The target is a bacterial protein containing a DUF4325 domain, and the sequence used here may cover only one domain of it.

Target sequence: MNENEILIKVFDIAKVDFVGSRFAGEEIRKIIDSAISKNKKAILDFENISGITQSFGDEIIGIYIRAFGIDFVKNNIEIINANDKIRTILNSVANYSKKLRKTA

The site is mostly helical. It combines the target's nonpolar I36, I63, A67, F68 and F72 with Y64 and charged residues such as R29, D33, K38, R66 and R101. The binder is a helical minibinder of 73 residues that meets it mainly with its first and third helices.

Starting binder: ESPEERRYAELFSRLLSLYARLRDKEGDQKEIKKQLRETIRQVGEVRKIAAPLKRFKKVLDKLIEKTKKAINQ

Here is the predicted structure of the unmutated complex.
């Protein structure tokens, strides 16, 4: 991990292996926002996370796509150690958010 | 991290949350618009003290522009 990146261990924030809490999503987004304000990439580490909800995925990814587009997310947020279920949900959130951005 | 840098992050996060709720038509739209206008004012106050980092300034300004447009529709 270099000086231009901020590691965010989701388990350390959520304290549970299945993350569906709006509170957990909002807390993680605050850290992402802090990283963005410092021109740093936020690295979301899903080690020890077995699953997430659509609403949690929206809080950490979808909200940014609707405001700034998918390229902003690609440049500012990286996902590591996510299992296939988590990646499927995050991809679904991203696709849905891209559709909403176009129709807005 | 300076107090101004922390304040910029806090205001950005608040703008983003409120903008999303406004755009999604979630919650009291009148109150959300009121809070968005106040948050934009507070950004202006911080700018009198310190400039945000250059790349972040572009992101923040873009969000403020989108917010102002959305408030007025």

All structures and binding outcomes here come from computation, and none from experiment. Each trial mutates the running best and is compared with it, and mutations always refer to the binder.

What happens with R23L and L63R? On the first helix, R23 hydrogen bonds to the backbone of target R66, while L63 on the third rests against target F68. Predicted binding is sharply reduced. L23 finds no stable partner, R63 moves to target A67 and bonds to its backbone, and the binder shifts. Losing a polar link and bringing charge to a nonpolar patch could both contribute.

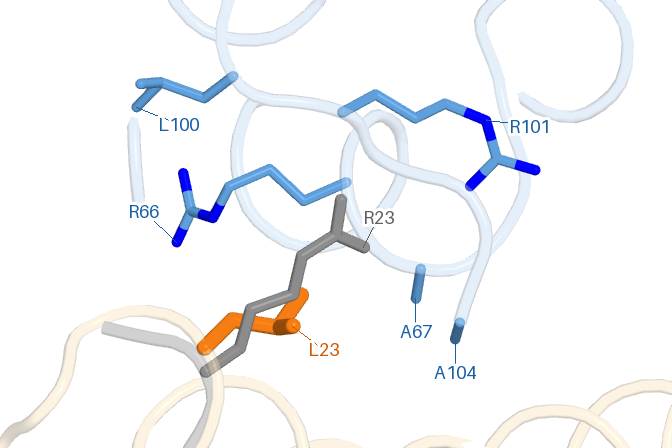
R23L near target R66, L100 and R101, with the old side chain gray, the new one orange and target residues blue. Only one of the repeated predictions is pictured each time, with dashes for its possible hydrogen bonds; only those that persist from model to model count as bonds in the text.

How do D24E and R47S fare? D24, on the first helix, forms a salt bridge with target R66, and R47 on the second has no lasting target contact. Predicted binding is improved, and both mutations enter the running best. E24 keeps the bridge, though it also approaches the like-charged target D58, and S47 stays clear. Glutamate's longer reach may suit the bridge, but the two mutations cannot be separated.

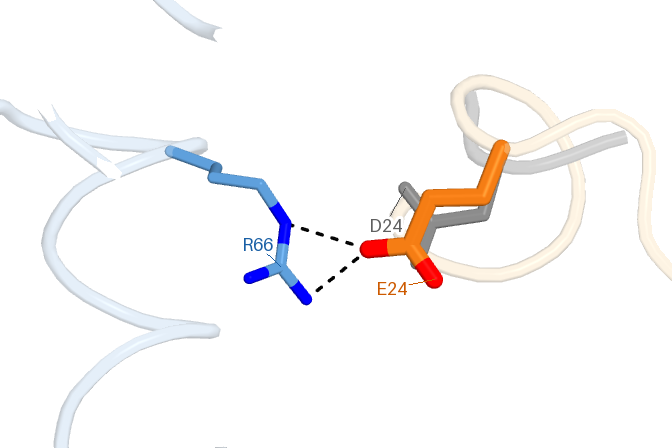
D24E beside target R66.

What about F12Y with L63W? F12, on the first helix, lies against target D33, I36 and F68, and L63 shares F68. Predicted binding is greatly reduced, and the complex cannot be placed with confidence. There are no reliable new contacts to read, although an added hydroxyl and a bulky indole might crowd this patch.

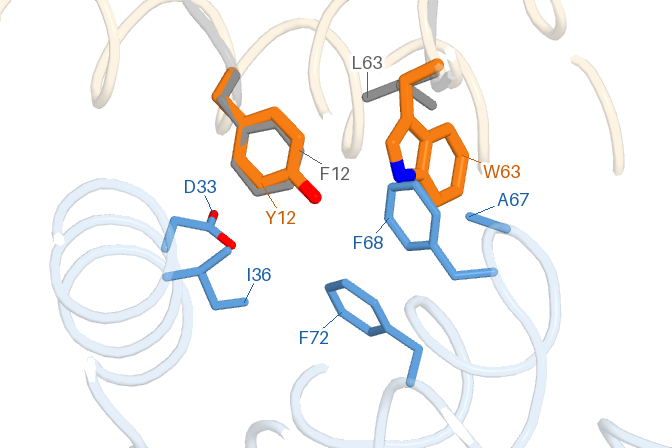
F12Y and L63W, overlaid on the earlier pose, with target D33, I36 and F68.

Suppose the pair is F12I and L16Q instead? F12 covers the patch just described, and L16, one turn along, contacts target I63 and Y64. Again predicted binding is heavily reduced, with no dependable pose. Removing a ring while making its neighbor polar plausibly costs too much nonpolar packing.

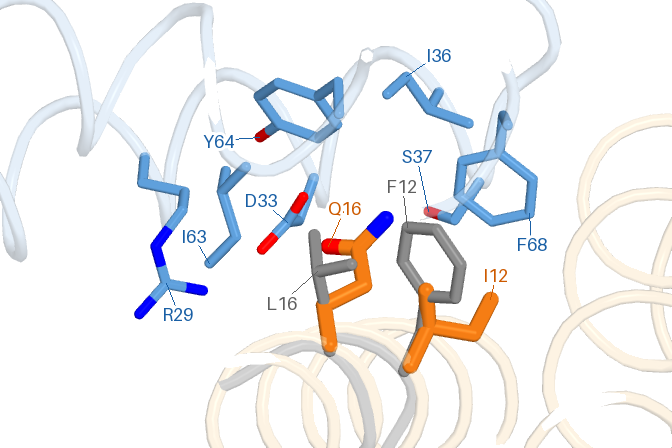
L16Q and F12I, overlaid on the earlier pose, with target I36, I63, Y64 and F68.

What comes of F12L and K62Q? F12 reaches target F68, which K62 on the third helix only grazes. The result is strongly reduced predicted binding. L12 keeps target D33 and I36 but loses F68. Q62 now meets that ring, as does binder L16, which leaves target I63. Leucine may be too small to fill the space of phenylalanine, though K62Q could share the blame.

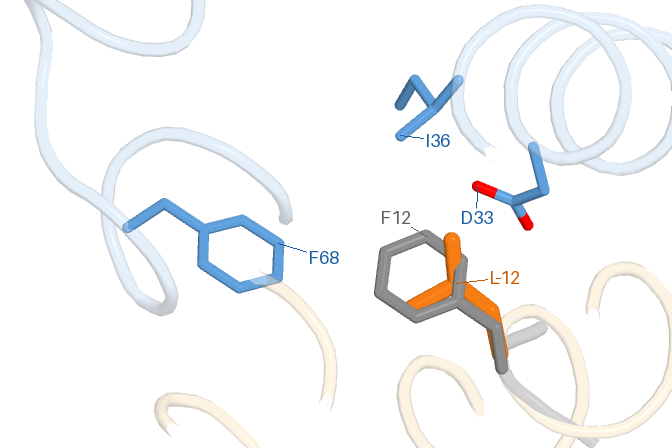
F12L with target D33, I36 and F68.

Where do E24P and F56H lead? E24 pairs with target R66. F56, early in the third helix, lies on target I36 and S37 and makes a backbone hydrogen bond with N39. Predicted binding is reduced by a wide margin. P24 touches target R66 and L100 without a salt bridge, and H56 retains only S37. Binder F12 also loses target I36, so uncovering that residue may matter, as may proline's strain on a helix.

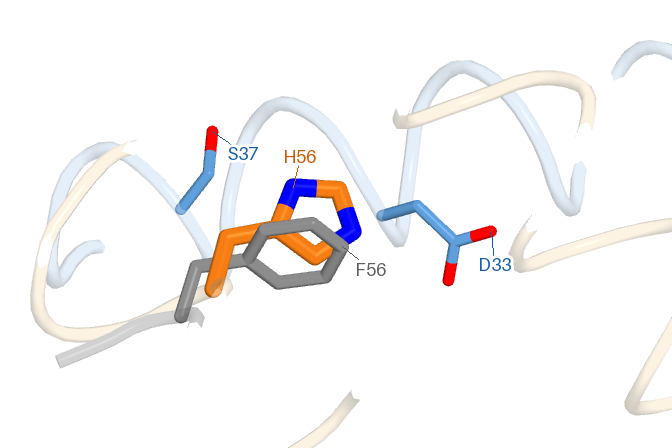
F56H with target D33 and S37, the old binder overlaid on the new pose.

What do E24K and L63I do? E24 sits between target R66 and D58, and L63 contacts target F68. Predicted binding is essentially unchanged, so the running best stays. K24 bridges to D58 and now has R66 as its like-charged neighbor, while I63 still meets F68. With both charges nearby, position 24 can apparently pair either way, and isoleucine preserves leucine's size and nonpolar character.

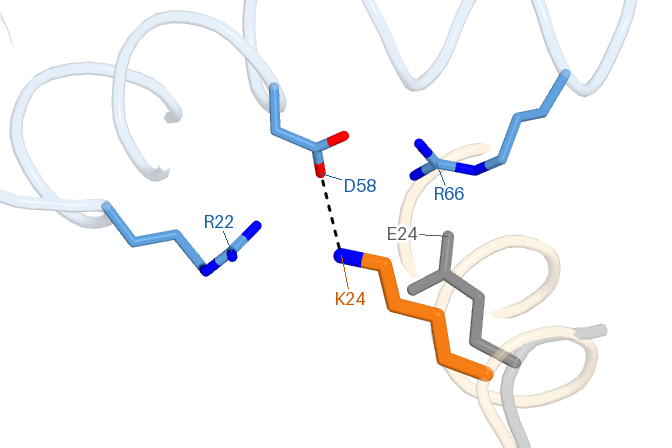
E24K among target R22, D58 and R66.

How does the design respond to E1K, S17E, A20P and L63F together? E1 forms a salt bridge with target K38, S17 brushes target R29 and I63, A20 sits against target I63, and binder L63 meets target F68. Predicted binding is severely reduced, and no trustworthy pose emerges. Proline within the first helix is a suspect, but so are the reversed charge and the larger ring.

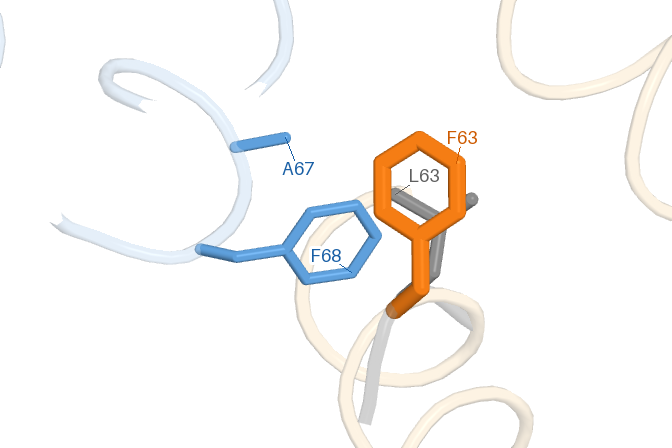
L63F beside target A67 and F68.

And L16T with R23E? L16 lies on target I63 and Y64, while R23 in the running best only skims target A104. Predicted binding is greatly reduced. E23 gains a salt bridge to target R66, but T16 hardly reaches its neighbors, and binder Y19 loses target A67. The new charge pair probably cannot compensate for the packing lost with a short, polar threonine.

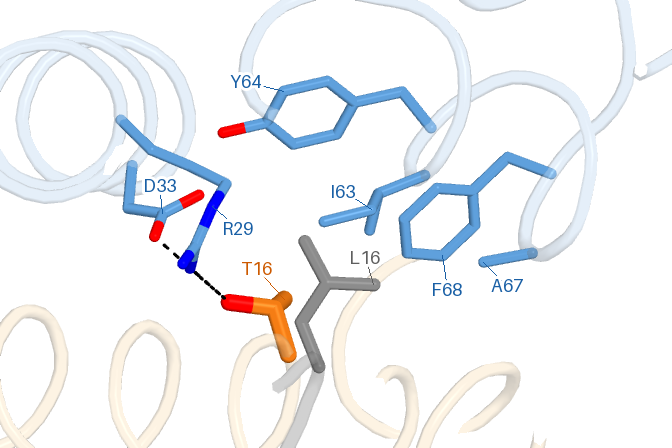
L16T with target R29, D33, I63 and Y64.

What follows from S13D, S17M, L53R and V59F? S13 hydrogen bonds to target R29 and D33, and S17 is a marginal contact. L53, in a loop, touches target K38 and N39, and V59 on the third helix touches target F68 and F72. Predicted binding holds about level, and none is kept. D13 bridges to R29 but sits near the like-charged D33, while M17 and R53 keep the old neighbors. F59 adds target I36 as binder F12 loses it, so gains and losses may cancel.

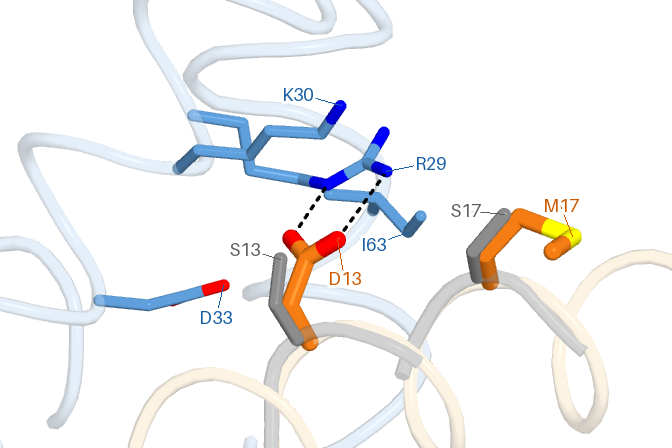
S13D and S17M with target R29, D33 and I63.

Now, what of Y8F, A20S, L36A and E65R? Of these binder residues, only A20 has a persistent contact, with target I63. Predicted binding is improved, and all four join the running best. S20 stays against I63 and adds a hydrogen bond to target R66, while the other three remain off the interface. Binder K62 settles onto target F68, although F12 loses target I36 and F56 its bond to target N39. The new hydrogen bond is one possible cause, and indirect effects on the binder's fold are another.

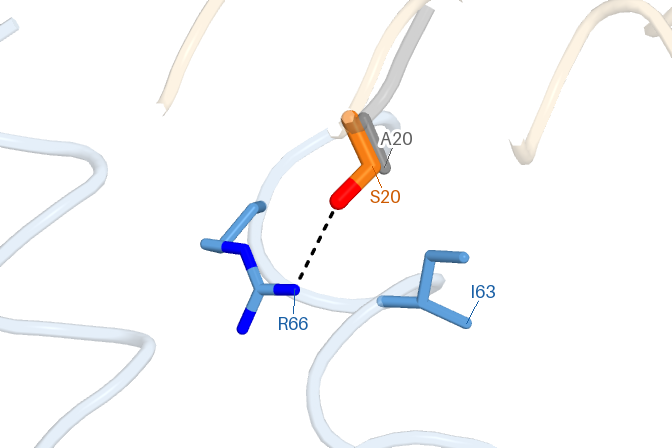
A20S with target I63 and R66.

What is the effect of E5A and I40L? Neither E5 on the first helix nor I40 on the second has a regular target partner. Predicted binding is about the same, and the running best stands. The replacements make no stable contacts either, which suggests that mild changes here matter little.

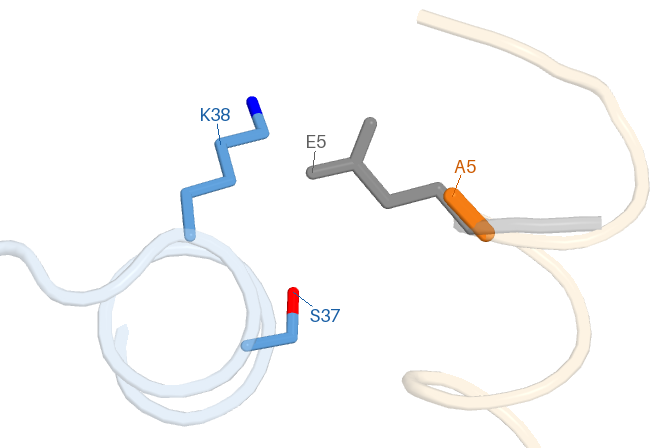
E5A near target S37 and K38.

How about E1L and K66E? E1 now simply leans on target K38, and K66 on the third helix rests on target A67, near the positive R101. Predicted binding is reduced. L1 still touches K38, but E66 loses hold of the target. Although an acid might seem a better neighbor for R101, lysine's long nonpolar stem against A67 may be worth more.

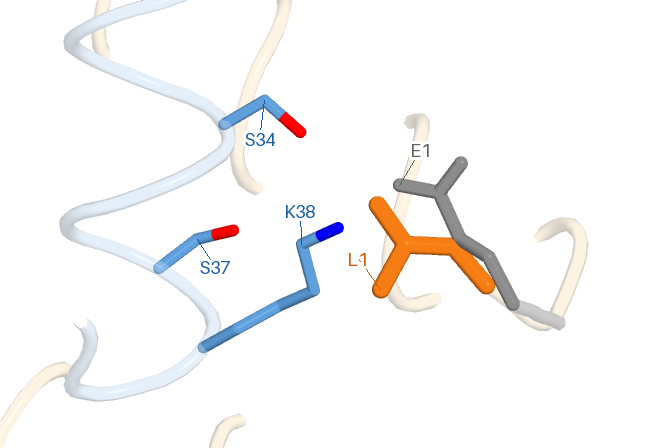
E1L with target S34, S37 and K38.

What happens under E5A, F8Y, S13T and S20A? E5 and F8 lack steady contacts, S13 hydrogen bonds to target R29 and D33, and S20 touches target I63 and bonds to R66. There is no appreciable change in predicted binding, so nothing is carried forward. T13 keeps serine's bonds, and A20 keeps I63 but loses R66. Since two earlier mutations are undone here without evident cost, the S20 hydrogen bond looks a doubtful explanation for the earlier gain.

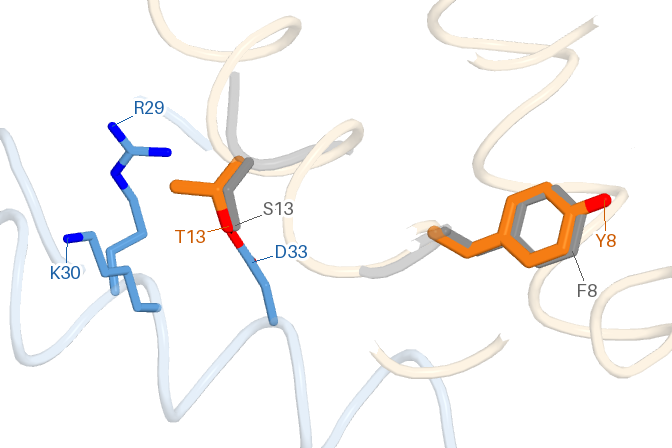
S13T and F8Y near target R29, K30 and D33.

What do L16E and F56Q bring? L16 now contacts target R29, I63 and Y64, and F56 covers target I36 and S37. Predicted binding is drastically reduced, leaving the binder's position uncertain. Both mutations put polar groups where nonpolar side chains lay, which likely weakens the packing of both contacting helices.

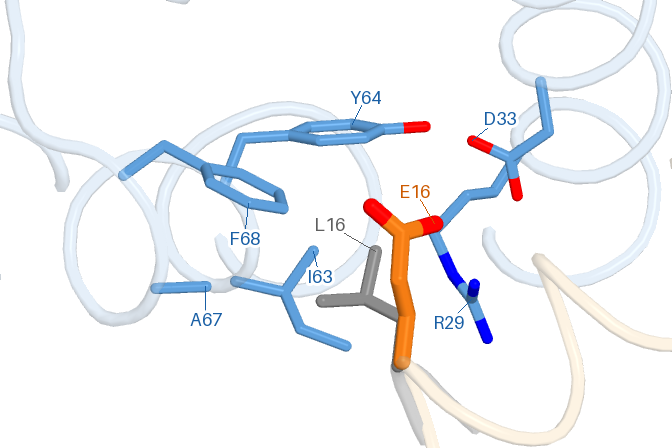
L16E, overlaid on the earlier pose, with target R29, I63 and Y64.

And if F56Q is paired with S13D? The original residues bond to target R29 and D33, in the case of S13, and cover target I36 and S37, in the case of F56. Predicted binding is again much reduced. D13 bridges to R29 beside the like-charged D33, and Q56 keeps S37 but loses I36. Because S13D was tolerated in an earlier combination, losing the ring at 56 is the likelier cause.

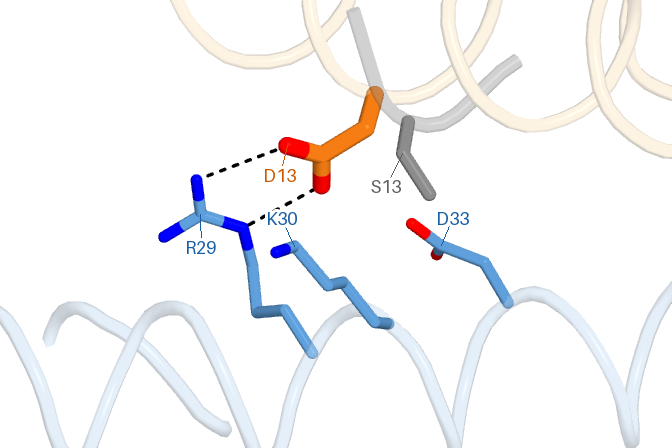
S13D with target R29, K30 and D33.

How do E5Q and L53E turn out? E5 has no consistent partner, and L53 leans on target K38. Predicted binding is effectively unchanged, and the running best remains. Q5 stays free, while E53 only grazes target S37 and N39 and forms no bridge to K38. This loop contact seems to contribute little.

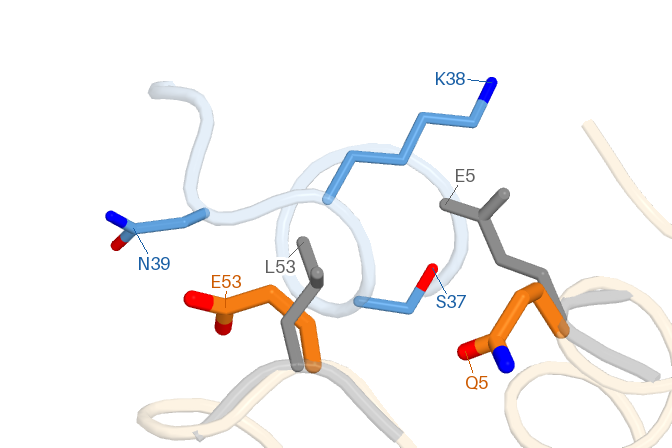
L53E and E5Q near target S37, K38 and N39.

What results from L16R, S17Q, K62E and K66Y? L16 contacts target R29, I63 and Y64, with S17 on the fringe. K62 and K66 rest on target F68 and A67 respectively, both near R101. Predicted binding is reduced, and by a lot. R16 bridges to target D33 and touches Y64 and F68, but it leaves I63 and sits near the positive R29. Q17 and E62 have no lasting contacts, and Y66 trades A67 for a hydrogen bond to R101. The new polar links apparently do not replace the lost packing.

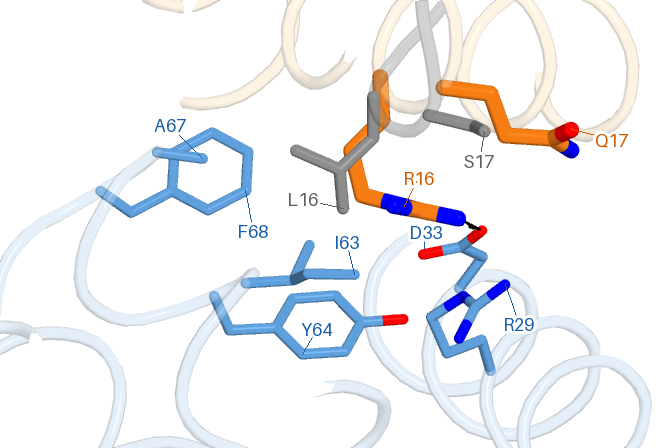
L16R and S17Q with target R29, D33, I63 and Y64.

The best design overall carries Y8F, A20S, D24E, L36A, R47S and E65R. Its predicted binding is greatly improved over the start, and its interface is modelled with confidence.

Final binder: ESPEERRFAELFSRLLSLYSRLREKEGDQKEIKKQARETIRQVGEVSKIAAPLKRFKKVLDKLIRKTKKAINQ

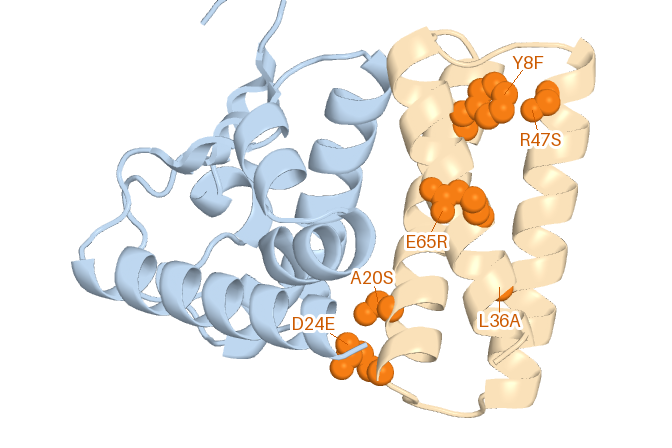
The final complex, with the target pale blue, the binder pale orange and side chains that differ from the start as orange spheres.

So what does this target want? The predictions favor a nonpolar center: binder F12 against target F68, L16 against target I63 and Y64, F56 over target I36, and leucine or isoleucine at binder position 63 against target F68. Binder Y19, V59, K62 and K66 extend that packing across target A67, F68 and F72. Around it they favor serine or threonine at 13 for target R29 and D33, a small residue at 20, arginine at 23 toward the target backbone, and a charged residue at 24, with glutamate facing target R66 in the best design. Binder positions 5 and 53 appear permissive.

The predictions disfavor replacing F12, making 16 or 56 polar, placing a charged or bulky residue at 63, putting proline in the first helix, and giving up the lysine at 66. Every trial combined mutations, so these are inferences from patterns, but the recurring one is that a new salt bridge does not make up for lost nonpolar packing.